Client: What is the target, and where does the antibody sit?

Consultant: It is a four-helix bundle protein from a Patescibacteria bacterium. The site is a largely helical surface rich in positive charge, including R80, K91 and K98, along with Y83, F93 and the loop residue T89. All structures and outcomes here are computed predictions, untested by experiment.

Client: The target sequence is: MAQYSHLPIYIKTYEFIKFVYRVVQQFRKEYKYSLGAELQQIIWQVLDEIIQTNSLPDSQKKEGIEKISRLFDKFKIRFRLAYEIGLITSKKFSQAQKEFGG

The starting antibody Fv, numbered sequentially along each chain, is: VH: EVQLQQSGPELVKPGASVKISCKASGYISTDVLFNWVKQSHGKNLEWIGLISLVLGGVRYNQKFKGKATLTVDKSSRTAYMELLSLTSEDSAVYYCARELTSELYFDVWGAGTTVTVSS VL: DIQMTQTTSSLSASLGDRVTISCRASQDRDIAVHWYQQKPDGTVNLLIFYDDKLQSGVPSRFSGSGSGTDYSLTISNLEQEDIATYFCQQDDGIPVTFGGGTKLEIK

Modelled complex:
């Protein structure tokens, strides 16, 4: 078992990836493999960057943490768009904020 | 702390247009949606539309297409709403309200701008 | 479009009372509901978001509940400062709609 798999941010992000896959499964086909795939790809990049940043010396972690934050920002914009065009209900959007907000 | 500063009251004649403003002050760390809401005679609130401060995207309530035009000036962090071809039915208080792109609710409201259309 | 109905337009209650304000959606479309307070001077404040979450700085005597088409705002231990009109809002995409408002007065 890799050392990073016990980190709270890793665990939370992994659970969020599962949530994102469940949500994208319900997208209309014309969006599932475009916007849906983008959401999935970005959240995987977040997890990958968490793993990479955890392996850095403490003096170098700041840049990795900032990149994680920028990736989450890219995700949030696309997640909002999915809500705006009717792929995600407001209840599902609010559930994401209540359970995984941050 | 964020505040929304709306322009002052407007008294205008039927058929004219008016442009009212809403300036965001304070620290803004993420993109902001300026929402506009009409309140007639202290009664119902009607959503007019929204505009993104950073991205500039607009969305309108279909009821207000052709009546309202939303614009934004990024450098001054000011949203504008222009109301066209005014009638007495456009007399109302118009609110701007902040919506963060990560949320779905309006967490900060301006004080409102009263528009009075009279001959 | 989803219409939000607040059938009670005006409500009178005594200080210390528990008051419940209702809001009904015209359709069950898996919506989130928010509640706003408009003071007599026109000032509008967010009270409750995402059905039941209390906004920072709002007294804990305010609470929200509901699911499906039926939502409510409850004010326990009513205080003089609670004189206001209360609006629900839904956000099932476009357009955002508000309830007609419930004006709360102290007898």
């Amino acid at each position: 078992m890799a050392q990073y798999s016990h980190l709270p941010i890793y665990i939370k992000t992994y659970e969020f990836i599962k949530f994102v896959y469940r949500v994208v499964q319900q997208f209309r086909k014309e969006y599932k493999y475009s916007l849906g795939a983008e959401l999935q790809q970005i959240i995987w990049q977040v997890l990958d960057e968490i793993i990479q940043t955890n392996s850095l010396p403490d003096s170098q972690k700041k840049e990795g943490i900032e990149k994680i934050s920028r990736l989450f920002d890219k995700f949030k914009i696309r997640f909002r768009l999915a809500y705006e065009i009717g792929l995600i209900t407001s209840k599902k959007f609010s559930q994401a904020q209540k359970e995984f907000g941050g | 702390e964020v505040q929304l500063q709306q322009s002052g009251p407007e008294l205008v004649k039927p058929g004219a247009s008016v442009k009212i403003s809403c300036k965001a002050s304070g620290y803004i760390s993420t993109d902001v949606l300026f929402n506009w809401v009409k309140q007639s005679h202290g009664k119902n609130l009607e959503w007019i539309g929204l505009i993104s401060l950073v991205l500039g995207g607009v969305r309108y309530n279909q009821k207000f297409k052709g009546k309202a035009t939303l614009t934004v000036d990024k450098s001054s962090r000011t949203a504008y709403m222009e109301l066209l071809s005014l009638t007495s039915e456009d007399s109302a208080v118009y609110y701007c309200a902040r919506e963060l792109t990560s949320e779905l609710y309006f967490d900060v409201w301006g004080a409102g701008t009263t528009v009075t259309v009279s001959s | 479009d989803i219409q939000m109905t607040q059938t009670t337009s005006s409500l009178s209650a005594s200080l210390g009372d528990r008051v419940t304000i209702s809001c009904r959606a015209s359709q069950d479309r898996d919506i989130a509901v928010h509640w706003y307070q408009q003071k007599p001077d026109g000032t509008v404040n967010l009270l409750i978001f995402y059905d039941d979450k209390l906004q920072s700085g709002v007294p804990s005597r305010f609470s929200g509940s509901g699911s499906g088409t039926d939502y409510s705002l409850t004010i326990s231990n009513l205080e003089q400062e609670d004189i206001a009109t209360y609006f629900c809002q839904q956000d099932d995409g476009i357009p955002v709609t508000f309830g007609g408002g419930t004006k709360l007065e102290i007898k």

What does heavy-chain E103R do?

Consultant: It is predicted to be strongly deleterious. E103 in CDR-H3 hydrogen-bonds to target R80 through the backbone, whereas the mutant cannot be placed reliably. Arginine may be repelled by R80.

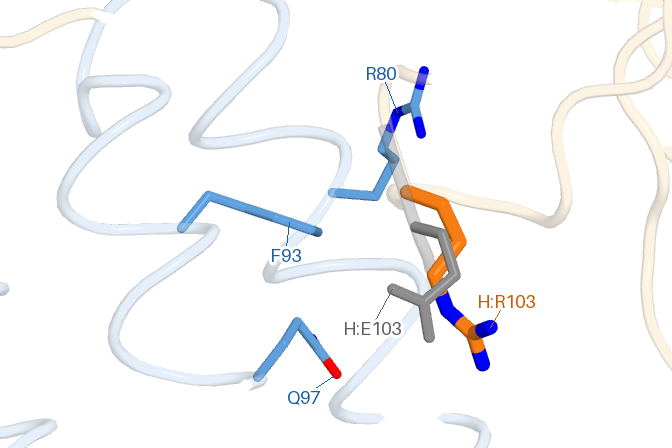
Heavy-chain E103R is overlaid on the earlier pose near target R80, F93 and Q97, with the old side chain gray, the new one orange and the target blue. In every panel, a dashed line is a polar contact in that particular model; a bond that most other predictions lack is treated as absent in the text.

Client: And light-chain I31K?

Consultant: That mutant is predicted to bind far more weakly. I31 in CDR-L1 makes a backbone hydrogen bond to target K91, but with lysine no dependable pose emerges. Neighboring positive charges are a plausible cause.

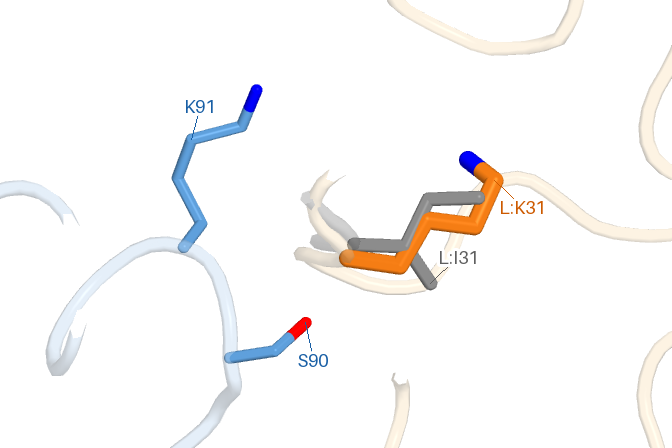
Light-chain I31K is overlaid on the earlier pose beside target S90 and K91.

Client: What about light-chain A32D, next door?

Consultant: It is computed to be highly unfavorable. A32 rests against target S90 and forms a backbone hydrogen bond with it, while the mutant's placement is uncertain. Burying a carboxylate there probably costs too much.

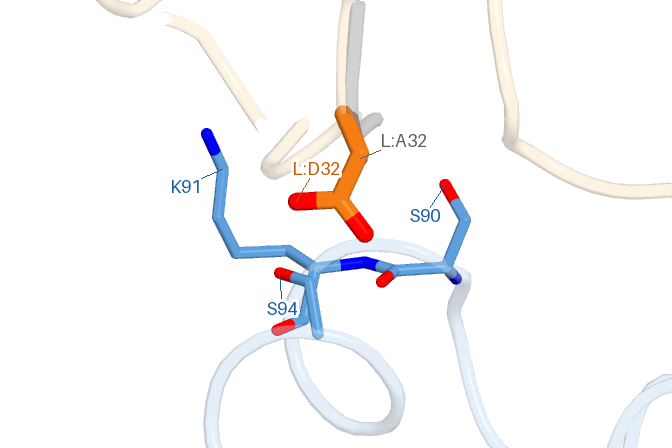
Light-chain A32D is overlaid on the earlier pose near target S90, K91 and S94.

Client: How does light-chain K53E fare?

Consultant: It is predicted to be beneficial and becomes the current lead. Both side chains lie against target K98 from CDR-L2. No new salt bridge appears, so the gain likely comes from replacing repulsion with general electrostatic attraction.

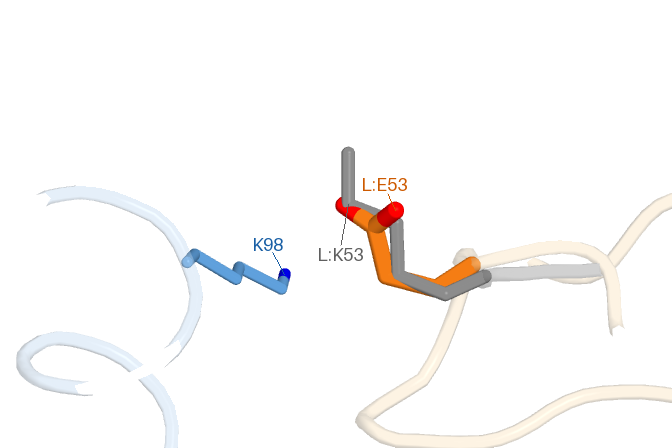
Light-chain K53E is shown with target K98.

Client: What of heavy-chain E103G with light-chain A32V?

Consultant: The pair is predicted to destabilize the complex. Glycine loses the backbone bond to target R80, and heavy-chain L104 pulls away from target S90 and F93. Valine touches target S90 and K91 but lacks alanine's backbone bond. Glycine may loosen CDR-H3, though this mutant cannot separate the edits.

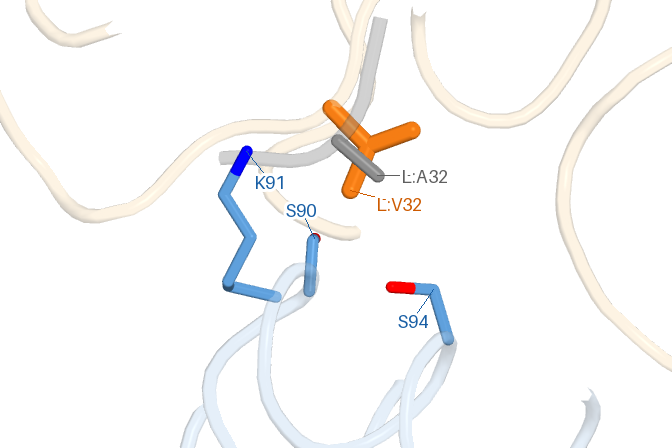
Light-chain A32V is shown with target S90, K91 and S94.

Client: And heavy-chain T101I?

Consultant: This mutant is predicted to bind more tightly and is now the current lead. Isoleucine keeps the backbone bond to target R80 and also nestles against that residue, while heavy-chain S102 reaches target K76. Arginine's hydrocarbon stem plausibly suits a nonpolar neighbor.

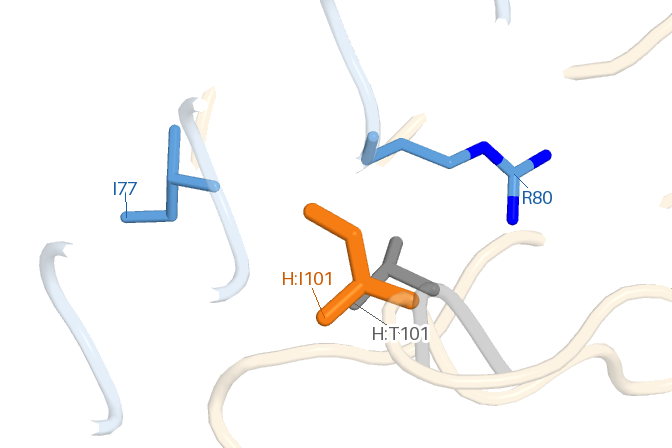
Heavy-chain T101I is shown with target I77 and R80.

Client: What happens with light-chain G93E?

Consultant: The edit is computed to be unfavorable. G93 in CDR-L3 makes a backbone hydrogen bond to target Y83, whereas glutamate holds no lasting contact. The loop may need glycine's small size or flexibility.

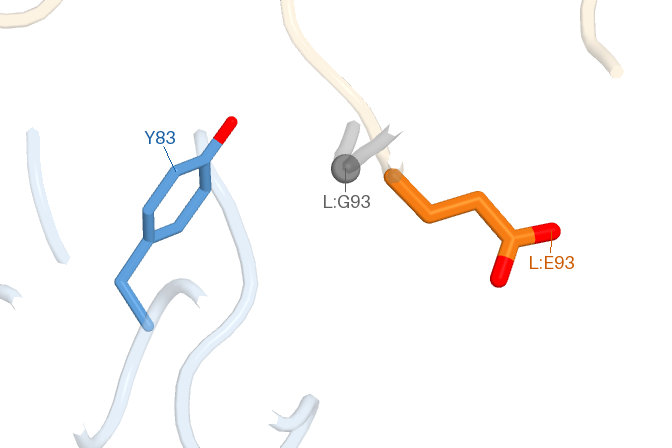
Light-chain G93E is shown with target Y83.

Client: What about heavy-chain D31L/G57N/E99M?

Consultant: Together they are predicted to stabilize the complex, and all carry into the current lead. In CDR-H1, L31 meets target D73 and I77, where aspartate had no stable contact. M99 gives up a salt bridge and only grazes target R80. Position 57 stays off the target. Heavy-chain L33 and I101 also gain packing against target R80 and I77, respectively. Broader nonpolar contact may outweigh the lost bridge, but no edit can take sole credit.

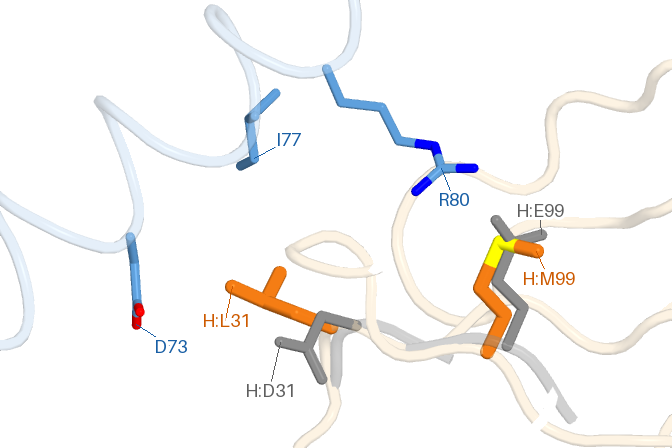
Heavy-chain D31L/E99M is shown with target D73, I77 and R80.

Client: And light-chain D92N?

Consultant: It is predicted to be neutral, so the current lead stands. Aspartate skims target Y83 and S90, while asparagine gains a backbone bond to S90, apparently to little effect.

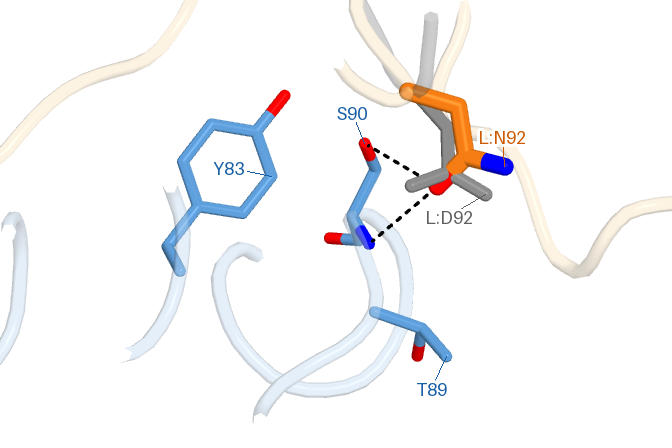
Light-chain D92N is shown with target Y83, T89 and S90.

Client: How about heavy-chain L100M/L104H with light-chain D92R?

Consultant: Much weaker binding is predicted. Heavy-chain 100 and light-chain 92 remain marginal contacts. L104 sits against target Y83, S90 and F93; histidine keeps the aromatic contacts and hydrogen-bonds to the S90 backbone. However, heavy-chain S102 loses target K76 and Q97, and heavy-chain R59 loses packing with target E84. A polar ring may suit this pocket poorly, though the other edits could contribute.

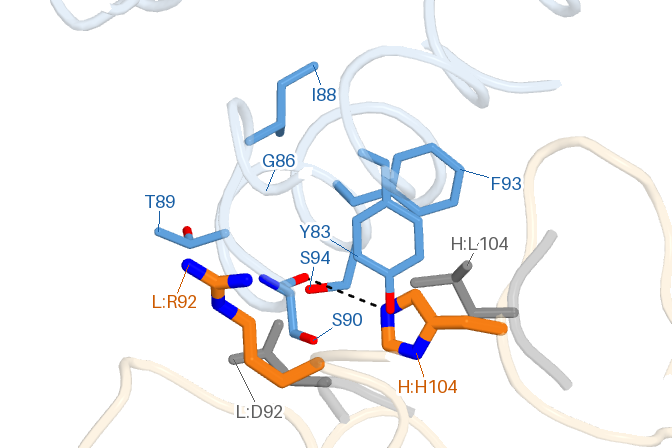
Heavy-chain L104H and light-chain D92R are shown with target Y83, G86, I88, T89, S90, F93 and S94.

Client: What does heavy-chain L104F do alone?

Consultant: It is predicted to destabilize the complex severely. Phenylalanine keeps leucine's partners and adds target F79 and R80. Yet heavy-chain S102 loses its bond to target Q97, and light-chain Y50 loses packing with target Q97 and K98. The larger ring seems to pry neighboring contacts apart.

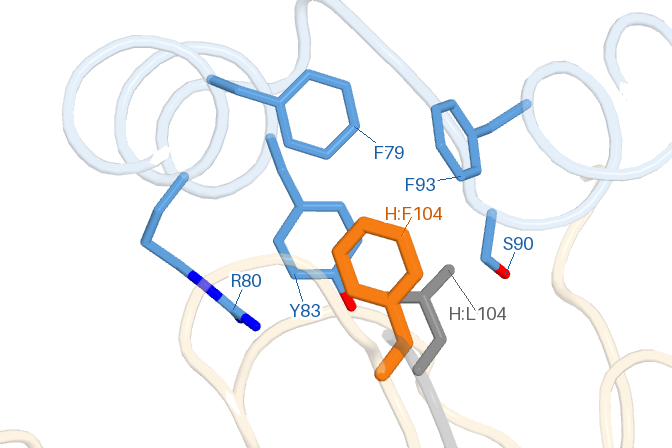
Heavy-chain L104F is shown with target F79, R80, Y83, S90 and F93.

Client: And heavy-chain S102T with light-chain D30F/I31T?

Consultant: That combination is computed to be very unfavorable. In the current lead, S102 contacts target K76 and Q97, D30 hydrogen-bonds to target T89, and both D30 and I31 form backbone bonds with target K91. The mutant has no trustworthy pose, so the cause stays unresolved.

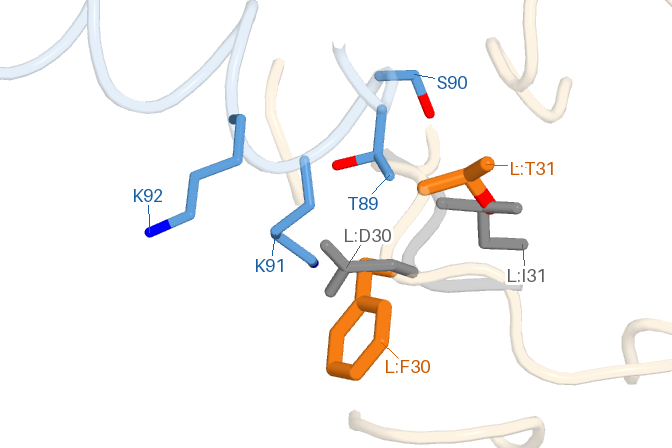
Light-chain D30F/I31T is overlaid on the earlier pose near target T89, S90, K91 and K92.

Client: What about heavy-chain I101T with light-chain D92N?

Consultant: The mutant is predicted to bind more weakly. Threonine retains target R80 but loses I77, and N92 only brushes the target. Since D92N alone is computed to be neutral, losing isoleucine is the likely cause.

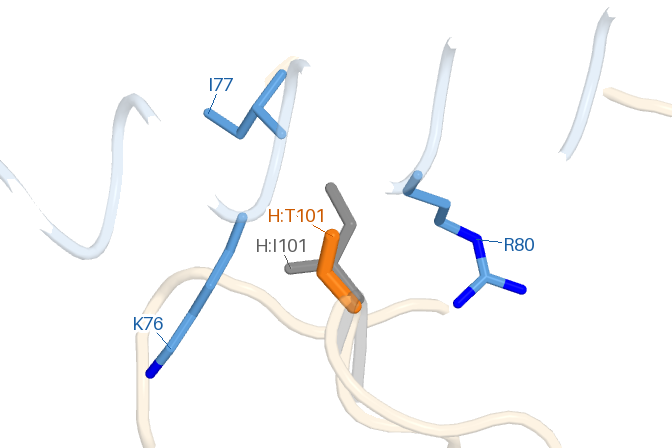
Heavy-chain I101T is shown with target K76, I77 and R80.

Client: And heavy-chain L33D/I101T with light-chain R29G?

Consultant: These are predicted to be markedly deleterious. D33 trades leucine's packing against target R80 for a salt bridge, but lies near the negative target E84. T101 again loses target I77, and G29 drops a faint contact with target T89. Repulsion and lost packing may together outweigh the bridge.

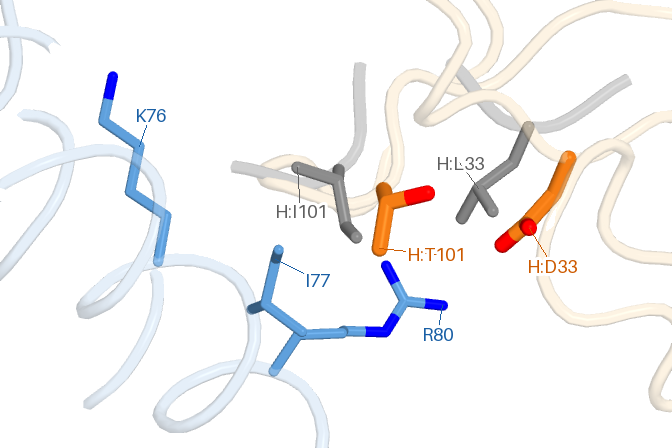
Heavy-chain L33D/I101T is shown with target K76, I77 and R80.

Client: How does light-chain A32V/D92N fare?

Consultant: It is computed to be favorable and becomes the current lead. Valine extends alanine's contact with target S90 to K91, while N92 stays peripheral. Light-chain D30 and D91 lose hydrogen bonds to target T89 and Y83, respectively. Given D92N's neutral prediction, valine probably supplies the gain, which also implicates E103G in the earlier pairing.

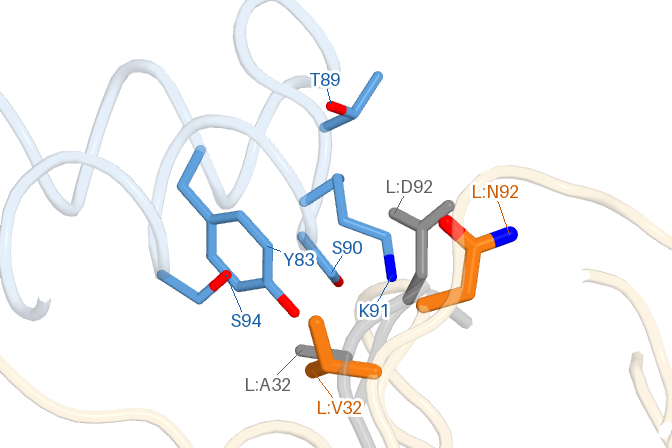
Light-chain A32V/D92N is shown with target Y83, T89, S90, K91 and S94.

Client: What of heavy-chain I101L/S102A with light-chain Y50W?

Consultant: A large loss of affinity is predicted. L101 keeps isoleucine's contacts and adds target K76. A102 loses the backbone bond to target Q97 and loosens from K76. W50 still lies along target S94, Q97 and K98 but loses the backbone bond to K98. Those lost bonds may matter, though no edit is isolated.

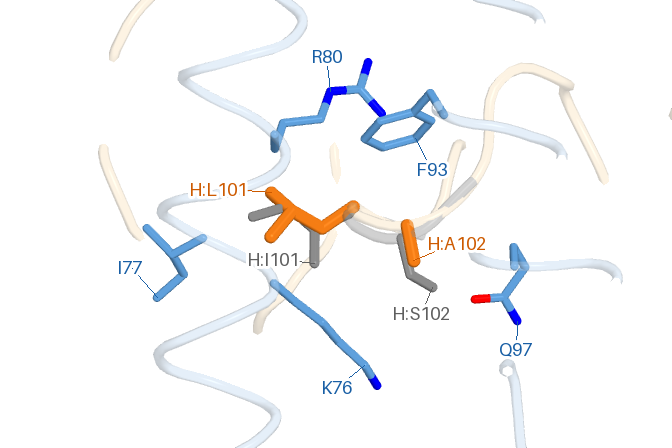
Heavy-chain I101L/S102A is shown with target K76, I77, R80, F93 and Q97.

Client: Which design is best overall?

Consultant: The one carrying heavy-chain D31L/G57N/E99M/T101I and light-chain A32V/K53E/D92N. It is predicted to bind far more tightly than the start, with a confidently modelled interface.

Its sequence is: VH: EVQLQQSGPELVKPGASVKISCKASGYISTLVLFNWVKQSHGKNLEWIGLISLVLGNVRYNQKFKGKATLTVDKSSRTAYMELLSLTSEDSAVYYCARMLISELYFDVWGAGTTVTVSS VL: DIQMTQTTSSLSASLGDRVTISCRASQDRDIVVHWYQQKPDGTVNLLIFYDDELQSGVPSRFSGSGSGTDYSLTISNLEQEDIATYFCQQDNGIPVTFGGGTKLEIK

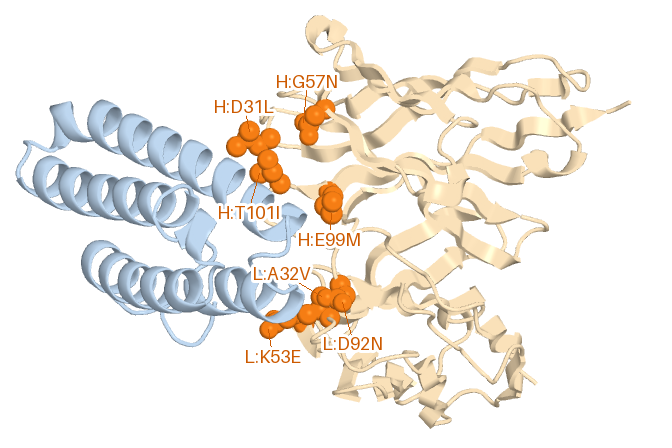
The final complex is shown with the target pale blue, the binder pale orange and the changed side chains as orange spheres.

Client: So what does this target want from a binder?

Consultant: The predictions favor nonpolar side chains around target I77 and R80, especially heavy-chain I101, accompanied by L31, L33 and M99. They favor leucine at heavy-chain 104 against target Y83 and F93, and a small hydrophobic residue at light-chain 32 against target S90 and K91.

Acidic light-chain D51, D52 and E53 suit target K91 and K98, while heavy-chain R59 pairs with target E84. Backbone bonds appear worth preserving at heavy-chain S102 and E103 and light-chain D30, I31, Y50 and G93.

The predictions disfavor positive charge at heavy-chain 103 or light-chain 31, acids at light-chain 32 or 93, and a bulky ring at heavy-chain 104, even when it adds contacts.